# Fitting an antibody to an acidic haloarchaeal protein

How can a binder grip a surface crowded with carboxylates? Acidic side chains give up their water reluctantly, so any that are covered need a charged or hydrogen-bonding partner, while the small nonpolar patches between them call for a close fit. That is the problem posed by this halobacterial output domain-containing protein from Haloarcula, and the binder is an antibody Fv. All structures and binding effects here are computed predictions, not measurements.

Target sequence: MKRPVDPSTPVHIAVKETIAALEDCHPTQLGSLEMVVDGERLDAVLDAPSEELPMLFQYCGYTVSVDDTGTLCVEN

Starting antibody: VH: QVHLVQSGAEVKKPGASVKVSCKASGYNVRNHPIHWVRQAPGQRLEWMGWIHLGRRATRYSQKFQDRVTITRDTSASTAYMELSSLRSEDTAVYYCALIDRRSDYNGLGIWGQGTMVTVSS VL: DIVMTQSPDSLAVSLGERATINCKSSQNLSGFSPTVIRLAWYQQKPGQPPKLLFYWASSRASGVPDRFSGSGSGTDFTLTISSLQAEDVAVYYCHQNAQYPYTFGGGTKVEIK

H: and L: mark the antibody's heavy and light chains, each numbered sequentially, and residues without a prefix belong to the target. Each variant is compared with the parent, the best design so far.

## 1. H:D104Y

Q: What's the likely effect of H:D104Y?

A: A predicted loss in binding. H:Asp104, in CDR-H3, forms a salt bridge with Lys16 on a target helix. Tyrosine instead lies against His12 and Glu34 and hydrogen-bonds to the latter, while the backbone hydrogen bond between H:Ser103 and His12 disappears. The new contacts apparently cannot replace the old pair. The parent stays.

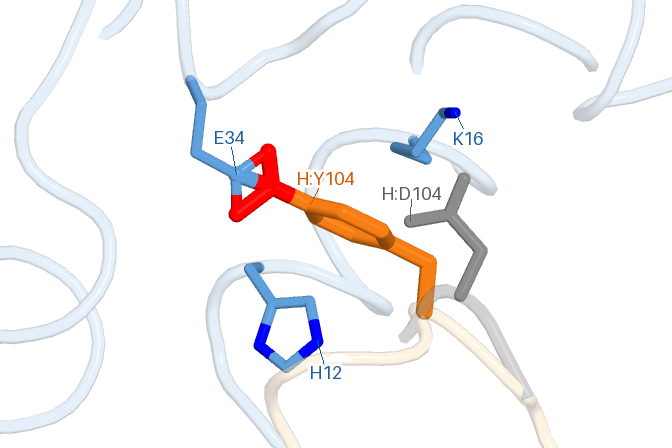
H:D104Y is shown with His12, Lys16 and Glu34, with the old side chain in gray, the new one in orange and target residues in blue. In every panel, a dashed line is a polar contact in that particular model; a bond that most other predictions lack is treated as absent in the text.

## 2. H:R101Y

Q: In short, what is the expected effect of H:R101Y?

A: It is expected to enhance binding. H:Arg101, in CDR-H3, forms a salt bridge with Glu40, whereas tyrosine only grazes His12 and Asp43. Elsewhere, L:Tyr100 gains contact with Asp6. These contacts do not explain the gain, though an exposed salt bridge can be worth little when water competes for both partners. This variant becomes the parent.

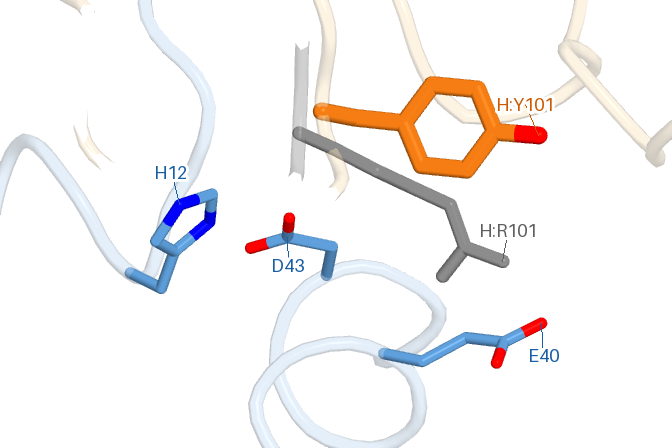
H:R101Y is shown with His12, Glu40 and Asp43.

## 3. L:F32L

Q: Could L:F32L strengthen binding?

A: Yes, it is predicted to. In CDR-L1, L:Phe32 rests against Arg3 and Glu17. Leucine keeps Arg3 and settles against Thr18 and Ala21, and L:Val36 also reaches Ala21. A smaller aliphatic side chain may suit this helix face better than a flat ring. The substitution is carried forward.

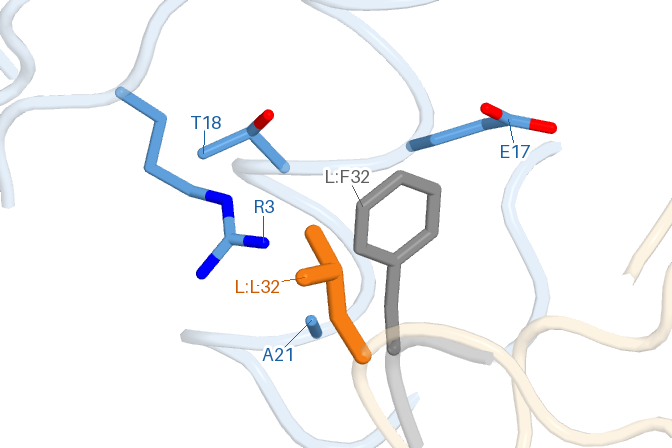
L:F32L is shown with Arg3, Glu17, Thr18 and Ala21.

## 4. H:P33V

Q: What is H:P33V likely to do?

A: No real change is predicted. Valine, like the CDR-H1 proline it replaces, sits against Ser8 in a target loop. H:Asn31 loses Asp43 and H:His32 loses both Pro10 and Asp43, but H:Tyr101 picks up those same residues, perhaps evening the balance. The parent is kept.

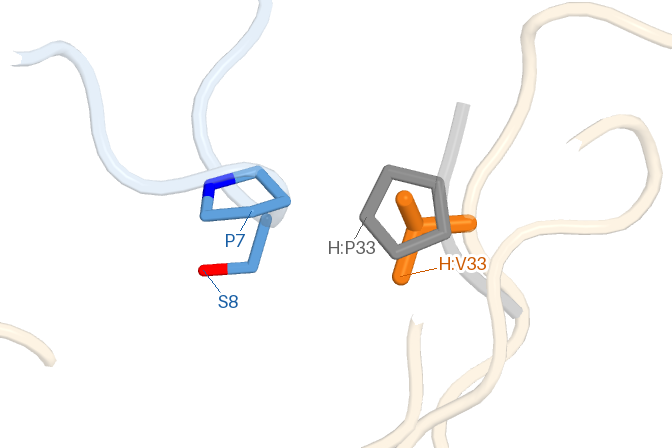
H:P33V is shown with Pro7 and Ser8.

## 5. H:Y101V/L:R38I

Q: What effect is expected from H:Y101V/L:R38I?

A: The pair is expected to diminish binding. H:Tyr101 lies against Glu40 in the parent's model, but valine only brushes His12 and Asp43. In CDR-L1, L:Arg38 hydrogen-bonds to Thr9 and forms a salt bridge with Glu17, and isoleucine can do neither. Either substitution could be responsible, and neither is kept.

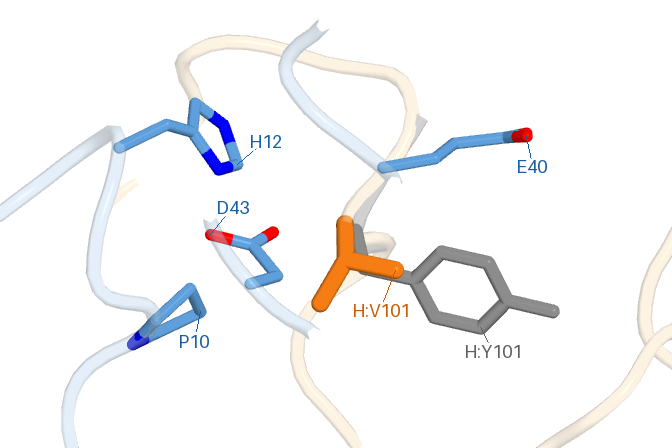
H:Y101V is shown with Pro10, His12, Glu40 and Asp43.

## 6. L:S33A

Q: Could L:S33A boost binding?

A: No, predicted binding stays about level. Serine and alanine at this CDR-L1 position both touch Ala21, suggesting that the hydroxyl adds little. H:Arg30 gains contact with Asp47, while L:Trp56 loses packing against His26 and L:Tyr102 against Ser8. The parent stays.

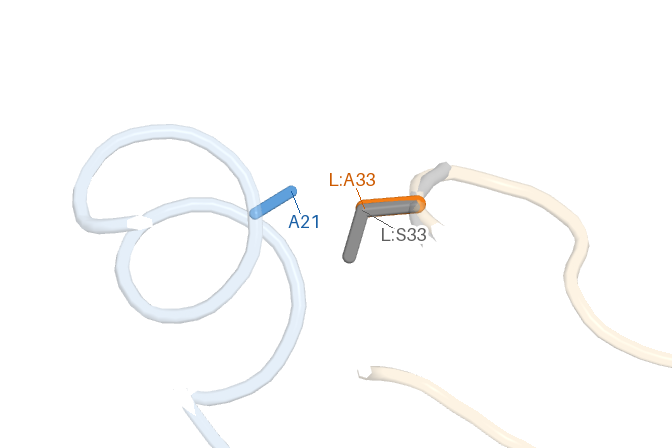
L:S33A is shown with Ala21.

## 7. H:Y101K/D104Y

Q: What's the likely effect of H:Y101K/D104Y?

A: A large predicted loss. H:Lys101 restores a salt bridge to Glu40, but H:Tyr104 again abandons Lys16 for His12 and Glu34, and H:Ser103 again loses its backbone hydrogen bond. H:D104Y was unfavorable alone on an earlier parent, so it probably contributes, and the restored bridge does not rescue it. Both substitutions are dropped.

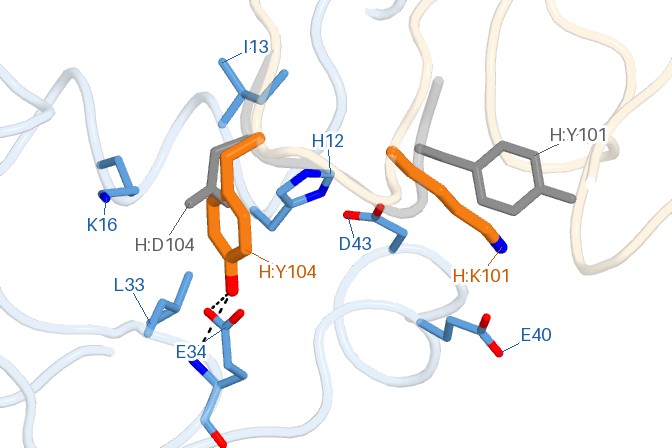
H:Y101K/D104Y is shown with nearby target residues, including His12, Lys16, Glu34 and Glu40.

## 8. H:Y101D

Q: Briefly, how is H:Y101D expected to affect binding?

A: It is expected to weaken it. Aspartate gives up tyrosine's contact with Glu40 and makes only glancing contact with His12 and Asp43. It also brings a negative charge near two target carboxylates, which plausibly repel it. Tyrosine stays.

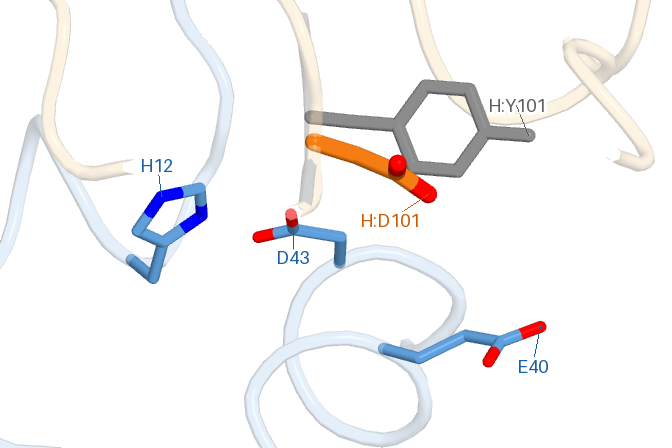
H:Y101D is shown with His12, Glu40 and Asp43.

## 9. H:R102Y/L:L32F

Q: Could H:R102Y/L:L32F tighten binding?

A: No, it is predicted to reduce binding sharply. In CDR-H3, H:Arg102 hardly reaches Glu40, while tyrosine lies against it and forms a hydrogen bond. Meanwhile, the restored L:Phe32 keeps Ala21 but loses leucine's contacts with Arg3 and Thr18. The reversal undoes an earlier gain and probably hurts, but removing a positive charge near an acidic surface may also cost something. Neither is retained.

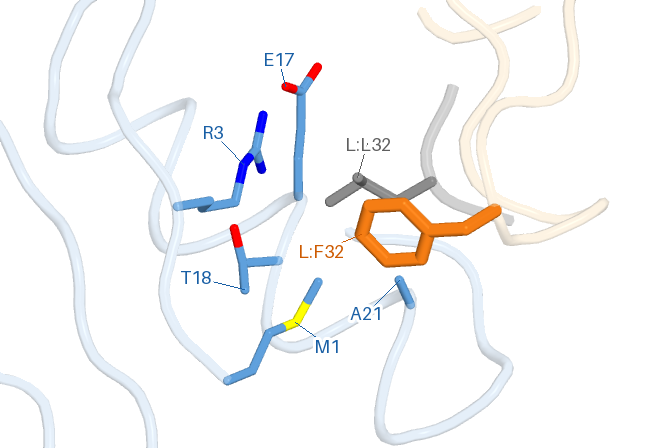
L:L32F is shown with Met1, Arg3, Glu17, Thr18 and Ala21.

## 10. H:D104V

Q: What is the likely result of H:D104V?

A: A loss in predicted binding. Valine still touches Lys16 but cannot pair with its charge. Since tyrosine also fares worse here, the carboxylate seems to be what matters. H:Asp104 remains.

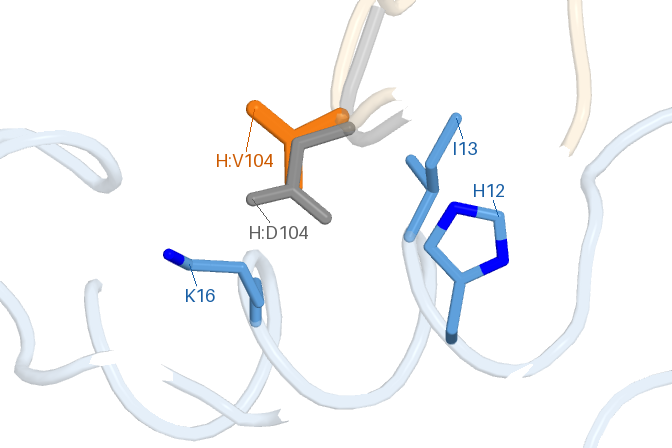
H:D104V is shown with His12, Ile13 and Lys16.

## 11. L:S58D

Q: What is the expected effect of L:S58D?

A: Essentially none is expected. L:Ser58, in CDR-L2, hydrogen-bonds to His26 in a target loop, and aspartate preserves that bond, so either small polar side chain seems adequate. A few contacts with Pro7, Ser8 and Asp43 lapse elsewhere without evident cost. The parent is unchanged.

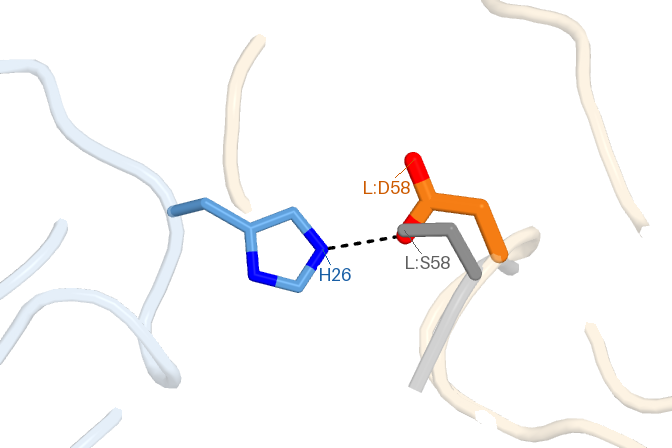
L:S58D is shown with His26.

## 12. H:N28K/L:S33V

Q: Could H:N28K/L:S33V improve binding?

A: No, predicted binding falls steeply. H:Asn28, in CDR-H1, has no stable target contact, and lysine only skims Glu40. L:Val33 touches Ala21 as serine does, but L:Thr35 loses Asp24 and L:Val36 loses Ala20 and Ala21. The branched valine may push CDR-L1 out of place, although the pairing prevents assigning the loss to it. Both are discarded.

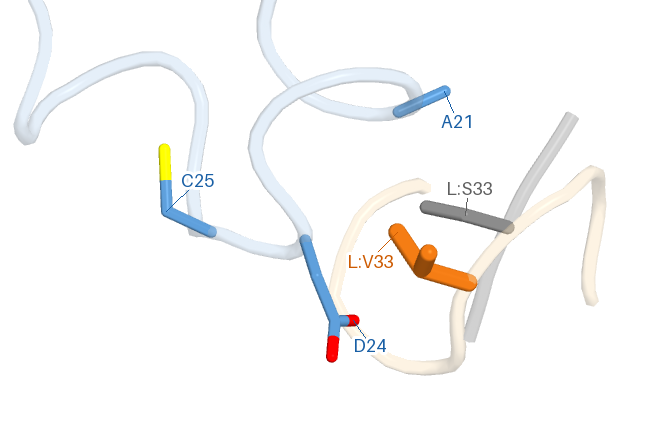
L:S33V is shown with Ala21, Asp24 and Cys25.

## 13. H:N31Y/S103T

Q: What's the likely effect of H:N31Y/S103T?

A: A predicted gain. H:Asn31, in CDR-H1, touches Asp43 and Ala44. Tyrosine keeps both, extends along that helix to Leu46 and Asp47, and hydrogen-bonds to Asp47. In CDR-H3, H:Thr103 retains serine's backbone hydrogen bond to His12. H:Arg55 also loses contact with Pro7 and gains a hydrogen bond to the Asp68 backbone. The ring's wider reach is an appealing explanation, but neither substitution is tested alone. Both pass into the new parent.

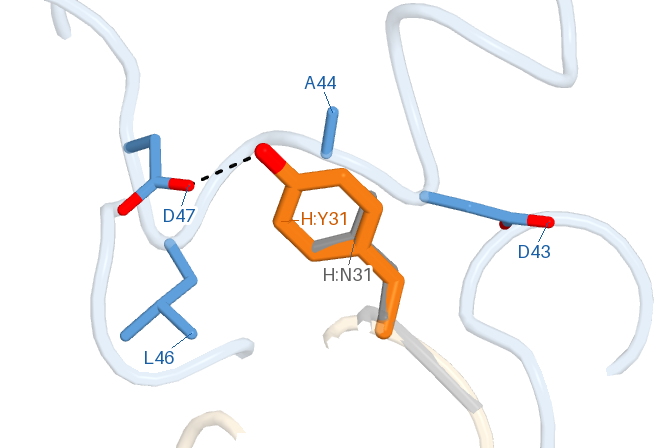
H:N31Y is shown with Asp43, Ala44, Leu46 and Asp47.

## 14. H:P33V/Y101L

Q: In brief, what is expected of H:P33V/Y101L?

A: It is expected to have little effect. H:Val33 keeps Ser8 but loses proline's contact with Pro7. H:Tyr101 makes a backbone hydrogen bond to His12 in this parent, whereas leucine lies against Pro10 and Asp43, the contacts that H:His32 gives up. This suggests that position 101 can manage without a ring, at least alongside H:Val33. The parent stays.

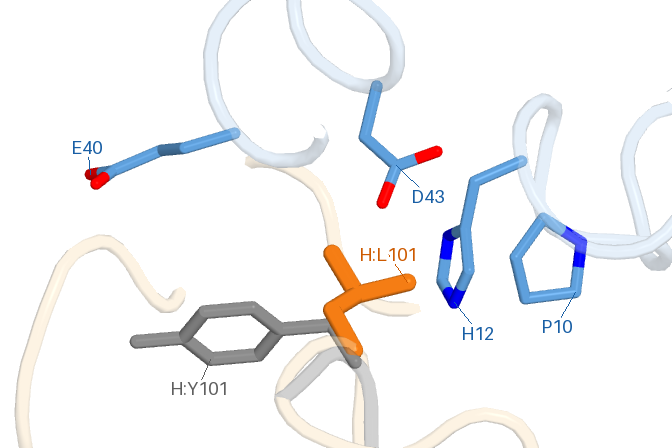
H:Y101L is shown with Pro10, His12, Glu40 and Asp43.

## 15. H:P33V/L:R38Y

Q: Could H:P33V/L:R38Y boost binding?

A: No, it is predicted to reduce binding. H:Val33 again keeps only Ser8. L:Tyr38 touches and hydrogen-bonds to Glu17, but arginine's salt bridge and its bond to Thr9 are gone. Despite new contacts from H:Asn28 and H:Tyr101, H:Tyr31 loses Asp43, Leu46 and its hydrogen bond to Asp47. H:P33V was neutral alone on an earlier parent, so the missing arginine is the likelier cause. Neither is carried forward.

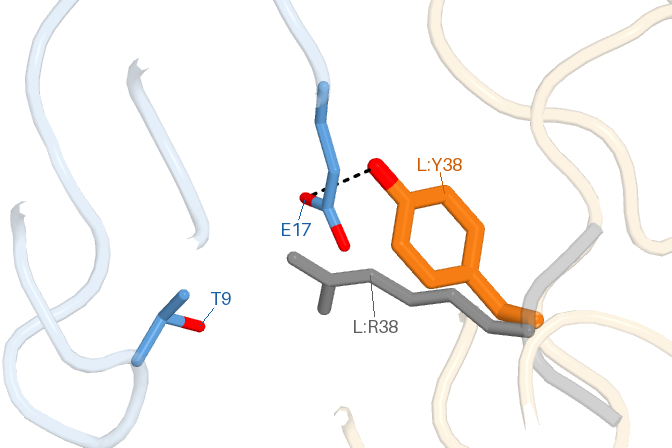
L:R38Y is shown with Thr9 and Glu17.

## 16. L:L32I

Q: What is L:L32I likely to do?

A: No real change is predicted. Leucine touches Arg3, Glu17 and Ala21 in this parent, while isoleucine touches only Ala21. A compact aliphatic group near Ala21 may therefore matter more than the other contacts. Leucine stays.

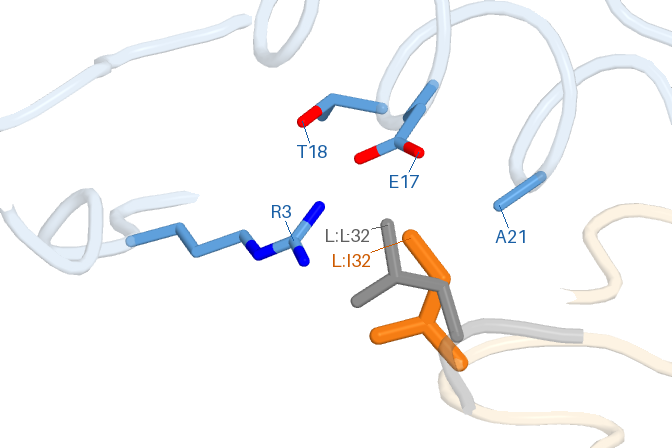
L:L32I is shown with Arg3, Glu17, Thr18 and Ala21.

## What the target asks of a binder

The best design is variant 13, carrying H:N31Y/R101Y/S103T and L:F32L. It is predicted to bind far better than the starting antibody, and its interface is modelled with confidence.

Final sequence: VH: QVHLVQSGAEVKKPGASVKVSCKASGYNVRYHPIHWVRQAPGQRLEWMGWIHLGRRATRYSQKFQDRVTITRDTSASTAYMELSSLRSEDTAVYYCALIDYRTDYNGLGIWGQGTMVTVSS VL: DIVMTQSPDSLAVSLGERATINCKSSQNLSGLSPTVIRLAWYQQKPGQPPKLLFYWASSRASGVPDRFSGSGSGTDFTLTISSLQAEDVAVYYCHQNAQYPYTFGGGTKVEIK

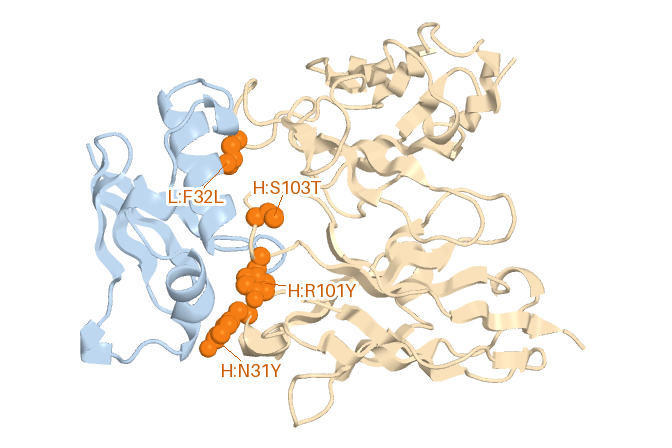
The final complex is shown with the target in pale blue, the antibody in pale orange and the side chains that differ from the start as orange spheres.

The predictions favor keeping salt bridges to two adjacent helix residues: H:Asp104 with Lys16 and, on evidence from paired substitutions only, L:Arg38 with Glu17. Near Ala21, they favor leucine or isoleucine over phenylalanine at L:32, with a small serine or alanine at L:33.

Along the acidic helix from Glu40 to Asp47, they favor tyrosine at H:101, with leucine apparently tolerated. They also favor H:Tyr31 together with H:Thr103, where the ring covers Leu46 and its hydroxyl reaches Asp47.

Several unchanged positions complete the modelled interface, though their importance is untested. H:Trp50, L:Tyr100 and L:Tyr102 engage the loop from Asp6 to Ser8, while H:Asn106 and L:Trp56 hydrogen-bond to Glu17.

The predictions argue against a nonpolar or aromatic replacement for H:Asp104, a carboxylate at H:101 and, less certainly, a branched side chain at L:33. They also caution against assuming that every target carboxylate needs a positive partner, since the best design does without the salt bridge to Glu40.